Mutations in a minibinder against a Myroides histidine kinase

Target sequence: MKQEREELEKKHLKALIEKHIQTQEHERKRIGSDLHDSISNKLSLILLKVNRGDTIEQLEQDIKETLLVVRDIAHDLNPPFYQQAFLHVLILMQFQKLAAHYRLTKCCKLHEKLNWSANYKIQLIRIVQELITNLIKHAKATAVHLDLRESQKGMYLLLEDNGIGGVNEHKGLGYENIRNRLFLIQGKMKISSKENKGTKIIICVQNEI

Starting binder, 64 residues: MTLDDFREWWEDPAFRRFLADALYRSGDGDDGRWIYVDEDDEDYKRPPPSESVLKKALKYWNED

Here is the predicted structure of the unmutated complex.
């Protein structure tokens, strides 16, 4: 039957997208493990410098540099933390990374007790990370605005920058991965971008529960 | 986005308020105020806007 064929094709497409995303998540975990080992090597070298009698000032600088690397890795490669934290906290933590380089503004209307499935949290956090990466790489912006709203029925996110605009959504600025992840959680994305008018991205996701 | 999908989201007053503010903030032609019936009603006591308002909002969503 026509309806049965369409449903099967939709299931096959969903399975392919899930496999692709799972492969990317596995690769991130593997890379994270390699970086963790690199941090252990840095700490071992610092211990050797202590035994060699390096100055306290040199040791303090090396420790500070290592601590910054640890913090960066932990923020990017700590999926078990995502299972315990509220989704809006995870999103705001990602957005806050921009504070070092951008004027940030935000508007939040949140639901403090709402639970999201681990799968929704993982997908949404990866989407936010990709949006931030695209902004840093391509927007040439000086200011960024986040509007984040959460209700029992859904989560609604606006990310807006004052960059160069003119984003061509169809062409590999990381938006294909975003669309793939949104497909898995039945979310929708709208991109509004005009040259020299910045980029506005809207993401809407309904709560599965 | 299809009309049926949009109707489901439109039932959430948080979605309607978000969309109105997003249109207003961006200056994308309309200010989004035509979505609200009462901006000061935070208790969700008012009925959803009319079908024509819903269809206008969907048109803006589907426009590039």
């Amino acid at each position: 039957m026509k309806q049965e064929r369409e449903e099967l094709e939709k299931k096959h497409l969903k399975a392919l997208i899930e496999k692709h995303i799972q492969t990317q998540e596995h690769e991130r975990k593997r890379i994270g493990s390699d970086l963790h080992d690199s941090i252990s090597n840095k700490l071992s070298l610092i211990l050797l410098k202590v035994n060699r009698g390096d100055t306290i000032e040199q040791l303090e600088q090396d420790i500070k540099e290592t601590l910054l690397v640890v913090r960066d890795i932990a923020h990017d490669l700590n999926p078990p933390f995502y299972q315990q934290a509220f989704l809006h906290v995870l999103i705001l933590m990602q957005f806050q990374k921009l504070a070092a380089h951008y004027r940030l503004t935000k508007c939040c209307k949140l639901h403090e007790k709402l639970n999201w499935s681990a799968n929704y949290k993982i997908q949404l956090i990866r989407i936010v990370q990709e949006l931030i990466t695209n902004l840093i790489k391509h927007a040439k912006a000086t200011a960024v605005h986040l509007d984040l709203r959460e209700s029992q029925k859904g989560m609604y996110l606006l990310l807006e920058d004052n960059g160069i605009g003119g984003v061509n959504e169809h062409k590999g600025l990381g938006y294909e991965n975003i669309r793939n992840r949104l497909f898995l959680i039945q979310g929708k994305m709208k991109i509004s971008s005009k040259e020299n008018k910045g980029t506005k991205i809207i993401i809407c996701v309904q709560n599965e529960i | 986005m299809t009309l049926d999908d949009f109707r489901e989201w439109w039932e959430d007053p948080a979605f309607r308020r978000f969309l109105a503010d997003a249109l207003y903030r961006s200056g994308d032609g309309d200010d989004g105020r035509w979505i609200y019936v009462d901006e000061d009603d935070e208790d969700y006591k008012r009925p959803p806007p009319s079908e024509s308002v819903l269809k206008k909002a969907l048109k803006y969503w589907n426009e590039d």

The site lay on the strands of the kinase, around Arg149, Tyr156, Lys188, Lys190, Ile202 and Cys204. The starting binder faced it with three helices and adjoining loops. All structures were computed, and every binding outcome was judged from those models rather than measured.

Design 1. With arginine in place of Asp28 and tyrosine in place of Ser50, predicted binding remained comparable to that of the starting binder. Neither original loop residue had held a steady contact. Arg28 reached the target's Asn162, while Tyr50 stayed out of contact. Elsewhere the binder's Trp34 settled against the target's His145 as Arg25 lost its packing there. The mutations were dropped.

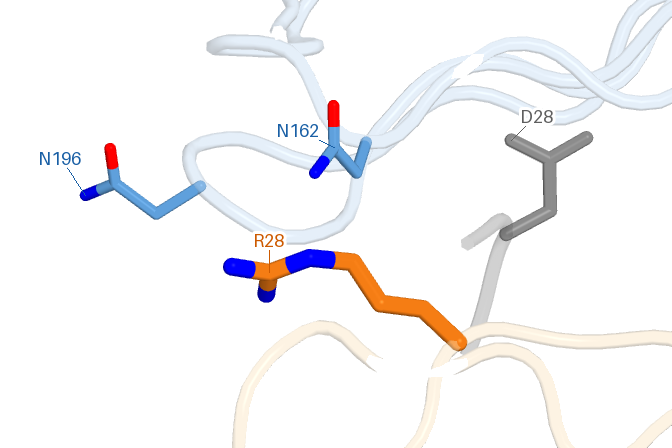
Arginine (orange) in place of Asp28 (gray), with target Asn162 and Asn196 (blue) and the old binder overlaid on the new pose. Here and below, any dashes link polar atoms that lie close in one sampled model; a bond that most other predictions lack is treated as absent in the text.

Design 2. When valine in place of Ala14, glutamate in place of Ile35 and serine in place of Glu63 were introduced, modelled binding held steady. The pose shifted, and the bulkier Val14 on helix 2 packed against the target's Arg149, Ser151 and Tyr156. Position 35 remained out of contact. Ser63 kept the hydrogen bond to the target's Lys190, a backbone interaction that evidently did not need glutamate. The starting binder was retained.

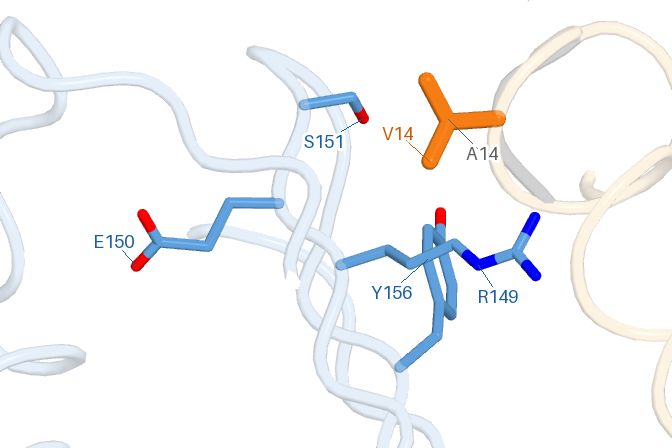
Valine in place of Ala14, with target Arg149, Glu150, Ser151 and Tyr156.

Design 3. The variant with aspartate in place of Glu8 and isoleucine in place of Arg25 was predicted to engage the target less strongly than the best design so far. Glu8 had packed on the target's Gln206, and the shorter aspartate only grazed Lys153. Arg25 had hydrogen-bonded to the target's His145 and formed a salt bridge with Glu160. Isoleucine could do neither, which may explain why the binder took a different pose.

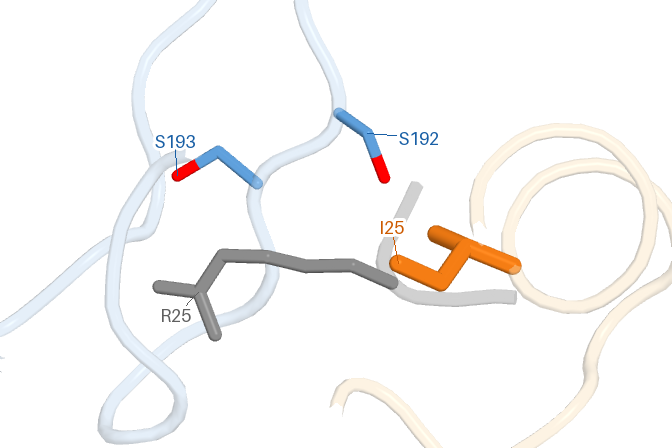
Isoleucine in place of Arg25, with target Ser192 and Ser193 and the old binder overlaid on the new pose.

Design 4. For leucine in place of Ala20 and alanine in place of Lys56, the computed result was a gain over the best design so far. Neither position, on helices 2 and 3, touched the target steadily before or after. The pose shifted and the binder's Ala14 came to rest on the target's Tyr156, but the contacts did not clearly explain the gain. Both mutations were carried forward.

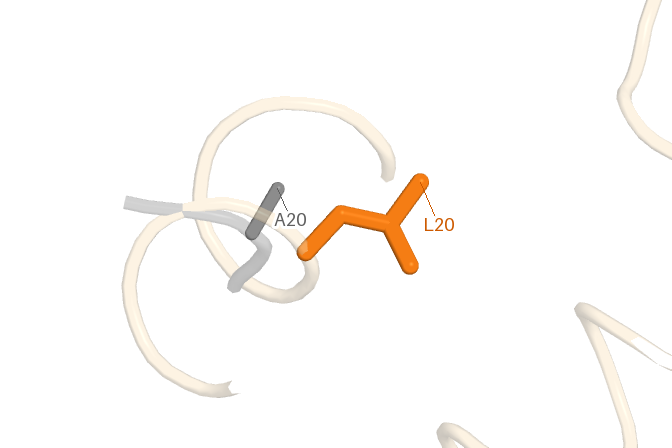
Leucine in place of Ala20, with the old binder overlaid on the new pose and no target residue near enough to draw.

Design 5. Valine in place of Ala14, with alanine in place of both Asp21 and Ser26, sent predicted binding sharply down. Asp21 had formed a salt bridge with the target's Arg149, whereas alanine held no contact. The binder adopted a different pose, in which Val14 only brushed Tyr156 and its neighbours. Position 26 remained free. Since valine had been tolerated in design 2, the lost charge pair was the likelier cause.

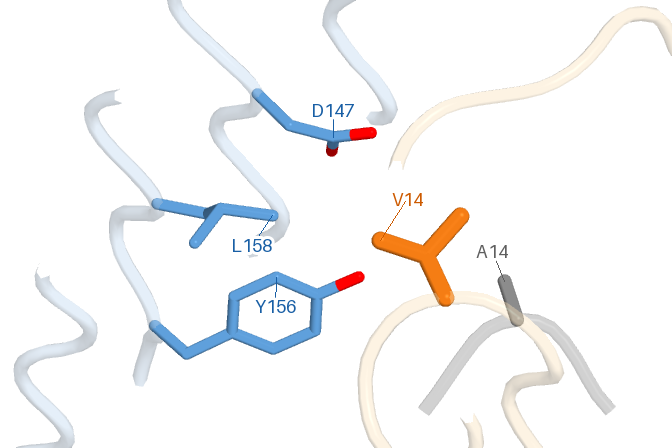
Valine in place of Ala14, with target Asp147, Tyr156 and Leu158 and the old binder overlaid on the new pose.

Design 6. With aspartate in place of Ser26, isoleucine in place of Tyr36 and glutamine in place of Tyr44, modelled binding deteriorated. Tyr36 had lightly touched the target's Cys107, and Tyr44 its Glu150 and Ser151. None of the new residues held a contact, and the pose shifted. Such faint contacts explained little, though the aromatic rings may have supported the binder's own fold.

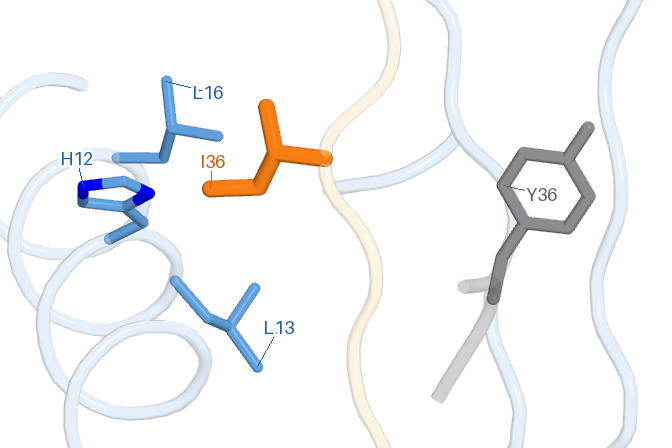
Isoleucine in place of Tyr36, with target His12, Leu13 and Leu16 and the old binder overlaid on the new pose.

Design 7. When valine in place of Ala14, isoleucine in place of Leu19 and glutamate in place of Ile35 were introduced, predicted binding held steady. Val14 added the target's Ser151 to its packing on Tyr156, while Ile19 lost a faint contact with Ile202. Glu35, on the binder's strand, made backbone-to-backbone hydrogen bonds with the target's Cys108 and Leu110. These brought no net gain, and design 4 stayed the best design so far.

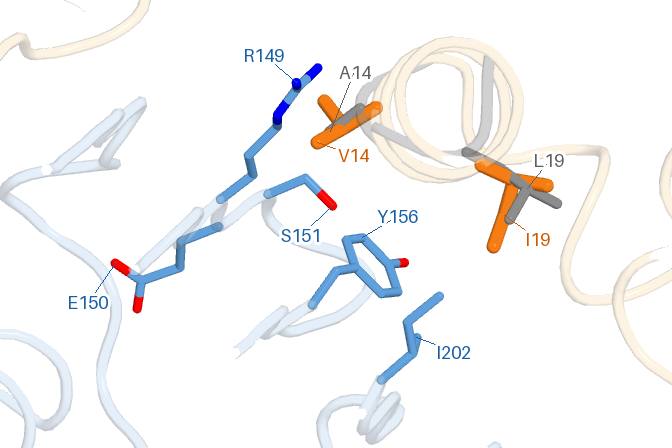
Valine in place of Ala14 and isoleucine in place of Leu19, with target Arg149, Glu150, Ser151, Tyr156 and Ile202.

Design 8. The variant with valine in place of Ala14, arginine in place of Asp28 and proline in place of Trp34 was predicted to engage the target far more strongly than the best design so far. Val14 packed on the target's Ser151 and Tyr156. Where aspartate had made no contact, Arg28 lay against His145 and formed a salt bridge with Glu160, despite the like charge of Lys200 nearby. Pro34 gave up a backbone hydrogen bond to His145 and barely reached Leu92, Cys108 and Leu110. In the shifted pose, the binder's strand from Ile35 to Val37 paired with the target's backbone at Cys108 and Leu110. The rigid proline may have positioned that strand, although no design isolated its effect. All three mutations were carried forward.

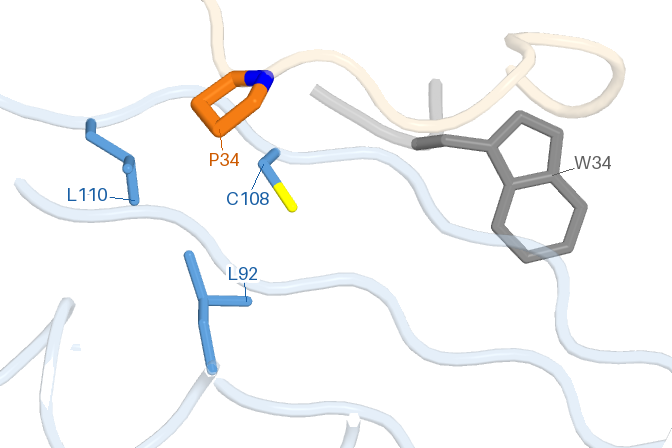
Proline in place of Trp34, with target Leu92, Cys108 and Leu110 and the old binder overlaid on the new pose.

Design 9. For tyrosine in place of Phe18, glutamine in place of Asp21 and proline in place of Trp61, the computed result was a large loss, with no reliable placement of the binder. Phe18 had sat among the target's Tyr156, Leu157, Leu158 and Ile202, and Asp21 had paired with Arg149. Trp61 had covered Lys188, Lys190, Ile202 and Cys204. An added hydroxyl, a missing charge or a proline in helix 3 could each have been responsible.

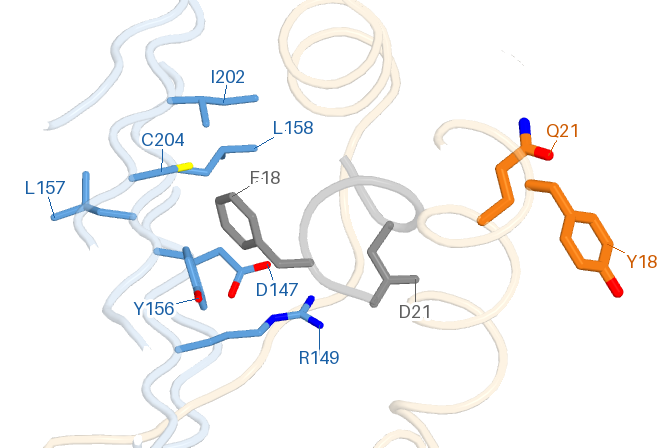
Tyrosine in place of Phe18 and glutamine in place of Asp21, overlaid on the earlier pose, with target Arg149, Tyr156, Leu158 and Ile202.

Design 10. Alanine in place of Asp5, glutamine in place of Glu11 and asparagine in place of Arg17 brought predicted binding down. Position 5 remained out of contact, while positions 11 and 17 still only skimmed the target's Lys153 and Arg149. The binder's Trp61 lost its backbone hydrogen bond to the target's Lys190, but the local contacts did not show why.

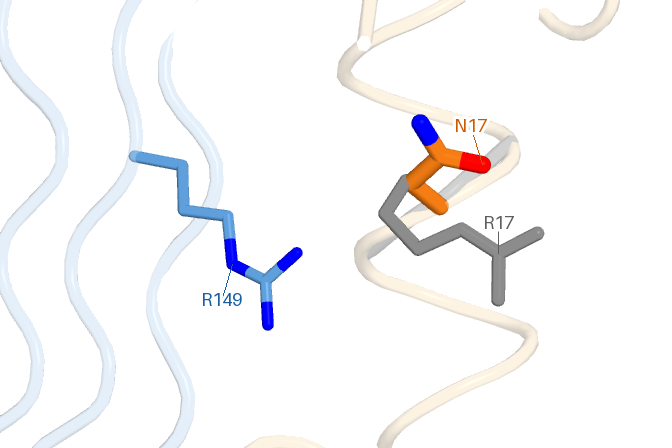
Asparagine in place of Arg17, with target Arg149 and the old binder overlaid on the new pose.

Design 11. With leucine in place of Pro34 and arginine in place of both Ile35 and Val37, modelled binding deteriorated severely, and no dependable pose emerged. Ile35 and Val37 had made the backbone bonds to the target's Cys108 and Leu110. Their branched side chains favor strands, so replacing them and the proline may have loosened the pairing. The arginines also added positive charge near the target's Lys109.

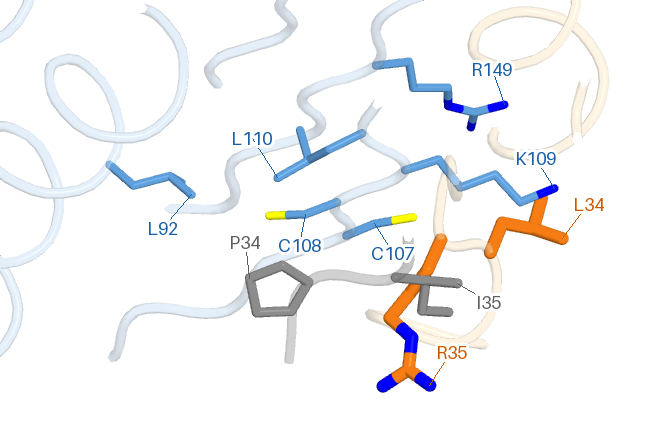
Leucine in place of Pro34 and arginine in place of Ile35, overlaid on the earlier pose, with target Leu92, Cys108, Lys109 and Leu110.

Design 12. When alanine in place of Val14, tyrosine in place of Phe18 and histidine in place of Tyr36 were introduced, predicted binding declined steeply, leaving the pose uncertain. Tyr36 had hydrogen-bonded to the target's His88 and packed on Leu110 and Glu112, which the shorter histidine might not have matched. Alanine offered Tyr156 less bulk than valine had. Tyr18, shared with design 9, was again a suspect.

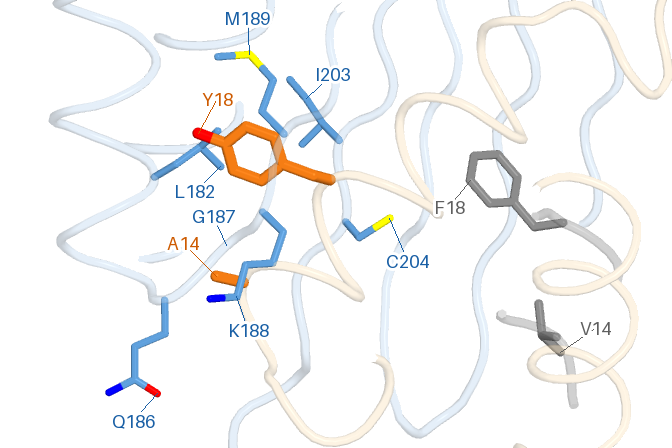
Tyrosine in place of Phe18 and alanine in place of Val14, overlaid on the earlier pose, with target Leu182, Gln186, Lys188 and Cys204.

Design 13. The variant with tryptophan in place of Glu8, glutamate in place of Ala22 and threonine in place of Ile35 was expected to engage the target less strongly than the best design so far. Trp8 packed on the target's Lys153 and Gln206, and Thr35 preserved the strand pairing. Glu22 traded a backbone hydrogen bond to the target's Lys200 for a salt bridge, but came close to the negatively charged Glu160. The binder's Tyr36 also lost its hydrogen bond to His88. These costs may have outweighed the added contacts.

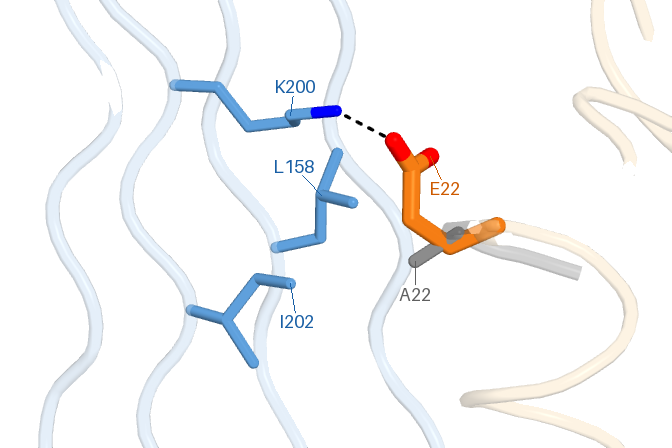
Glutamate in place of Ala22, with target Leu158, Lys200 and Ile202.

Design 14. For leucine in place of Arg16 and serine in place of Pro34, the computed result was a large loss. Position 16 had no steady contact either way. Ser34 left the target's Leu92, Cys108 and Leu110 and only grazed Lys106. The pose shifted, and the binder's Asp41 lost its salt bridge to the target's Lys109. This fitted a shaping role for proline, though Arg16 could have mattered within the binder.

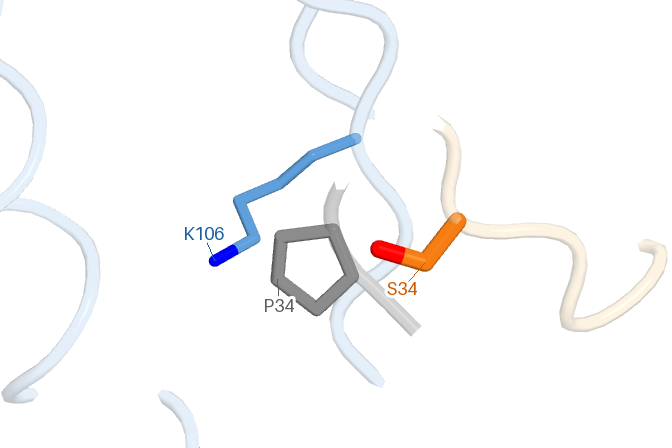
Serine in place of Pro34, with target Lys106 and the old binder overlaid on the new pose.

Design 15. Tyrosine in place of Trp9, methionine in place of Phe18 and tyrosine in place of Asp30 sent predicted binding far down. Tyr9 kept most of the tryptophan's contacts and hydrogen-bonded to the backbone of the target's Gln186, but lost Tyr156. Met18 packed only on Arg149 and Tyr156, giving up Asp147, Leu157, Leu158 and Ile202. A new contact from Tyr30 to the target's Cys107 apparently could not offset this thinner hydrophobic packing.

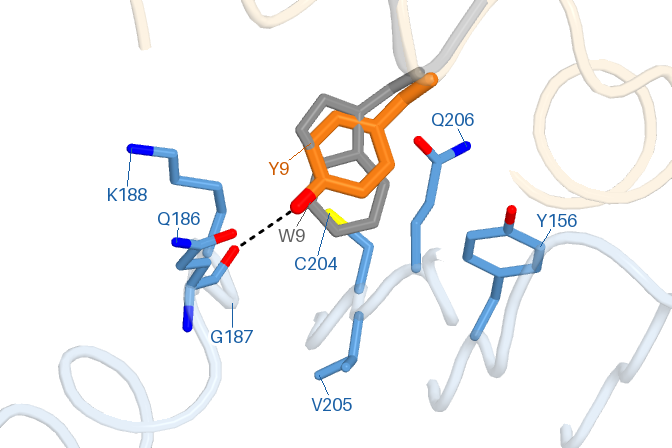
Tyrosine in place of Trp9, with target Tyr156, Gln186, Lys188, Cys204 and Gln206 and the old binder overlaid on the new pose.

Design 16. With histidine in place of Arg17, serine in place of Phe18 and glutamine in place of Ala22, modelled binding deteriorated greatly, and the binder could not be placed with confidence. Arg17 had scarcely touched the target's Arg149, and Ala22 had bonded to Lys200 through its backbone. The likeliest cause was serine, too small and polar to cover Leu158 and Ile202 as phenylalanine had.

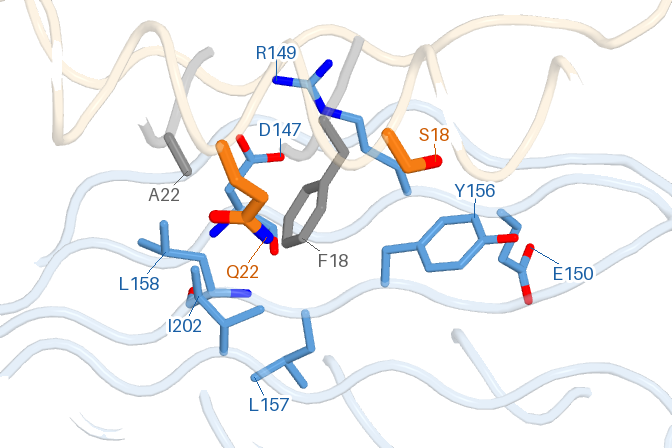
Serine in place of Phe18 and glutamine in place of Ala22, overlaid on the earlier pose, with target Arg149, Tyr156, Leu158 and Ile202.

Design 17. When glutamate in place of Asp5 and alanine in place of Trp10 were introduced, predicted binding declined sharply. The longer Glu5 gained a salt bridge to the target's Lys188. Position 10 had no steady target contact, yet the pose shifted, Trp9 left the target's Tyr156 and Val205, and Arg25 parted from Glu160. Trp10 may have braced helix 1 from within the binder.

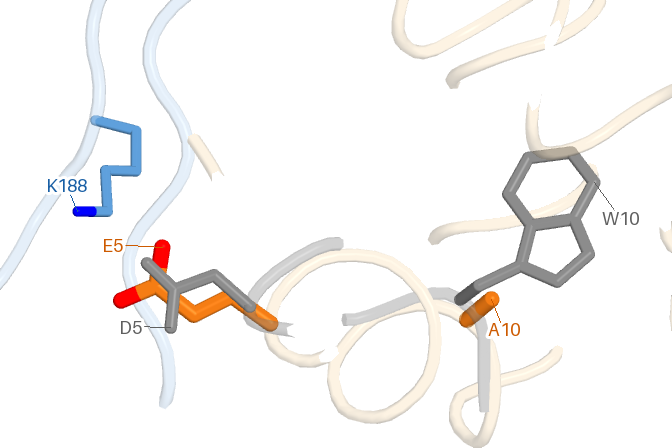
Glutamate in place of Asp5 and alanine in place of Trp10, with target Lys188.

Design 18. The variant with glutamine in place of Arg17, tryptophan in place of Phe18 and glutamine in place of Glu39 was predicted to engage the target far less strongly than the best design so far. Position 17 stayed marginal, and Gln39 moved its hydrogen bond from the target's His111 to Glu112. Trp18 reached Ile203 and Cys204 but lost Asp147 and Leu158. The binder's Trp9 also left Lys188, and Arg25 lost Glu160, suggesting that the larger ring fitted poorly.

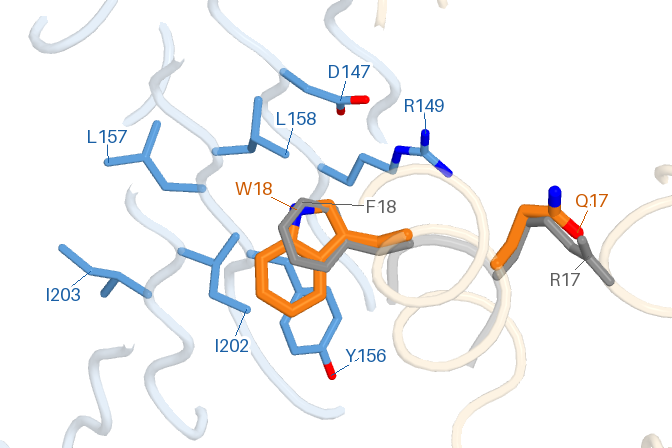
Tryptophan in place of Phe18 and glutamine in place of Arg17, with target Asp147, Arg149, Tyr156, Leu158 and Ile202.

Design 8 was the best overall, with a confidently modelled interface and far stronger predicted binding than the start. It carried the new Val14, Leu20, Arg28, Pro34 and Ala56.

Final binder: MTLDDFREWWEDPVFRRFLLDALYRSGRGDDGRPIYVDEDDEDYKRPPPSESVLKAALKYWNED

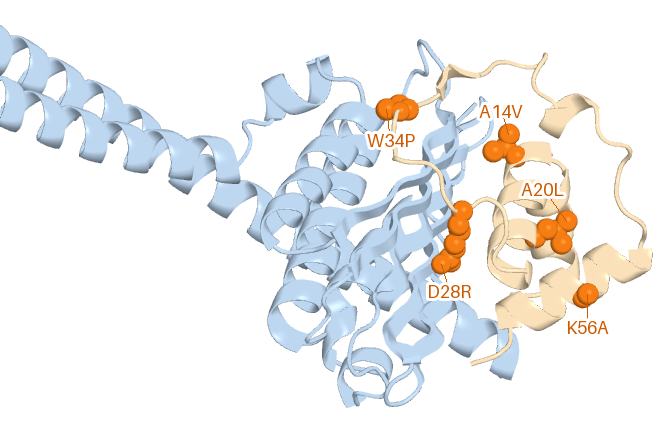
The final complex, with the target pale blue, the binder pale orange and the side chains that differ from the start as orange spheres.

The predictions favored an aromatic centre, with the binder's Trp9, Phe15, Phe18, Tyr60 and Trp61 spread over the target's Tyr156, Leu158, Lys188, Lys190, Ile202 and Cys204, and a compact valine at 14 beside Tyr156. Phenylalanine seemed the best fit at 18. Every design with tyrosine, methionine, serine or tryptophan there was predicted to bind far worse, although each carried other mutations.

Around that centre, the models favored complementary charges: the binder's Asp21 for the target's Arg149, Arg25 and Arg28 for Glu160, and Asp41 and Asp43 for Lys109. They also favored proline at 34, followed by a strand with branched residues at 35 and 37 pairing with the target's Cys108 and Leu110, and tyrosine at 36 reaching His88.

The predictions argued against removing those charge pairs, putting an acid at 22 near the target's Glu160, or loading the strand with arginines. They also cautioned against treating residues such as the binder's Trp10 as expendable merely because they did not touch the target.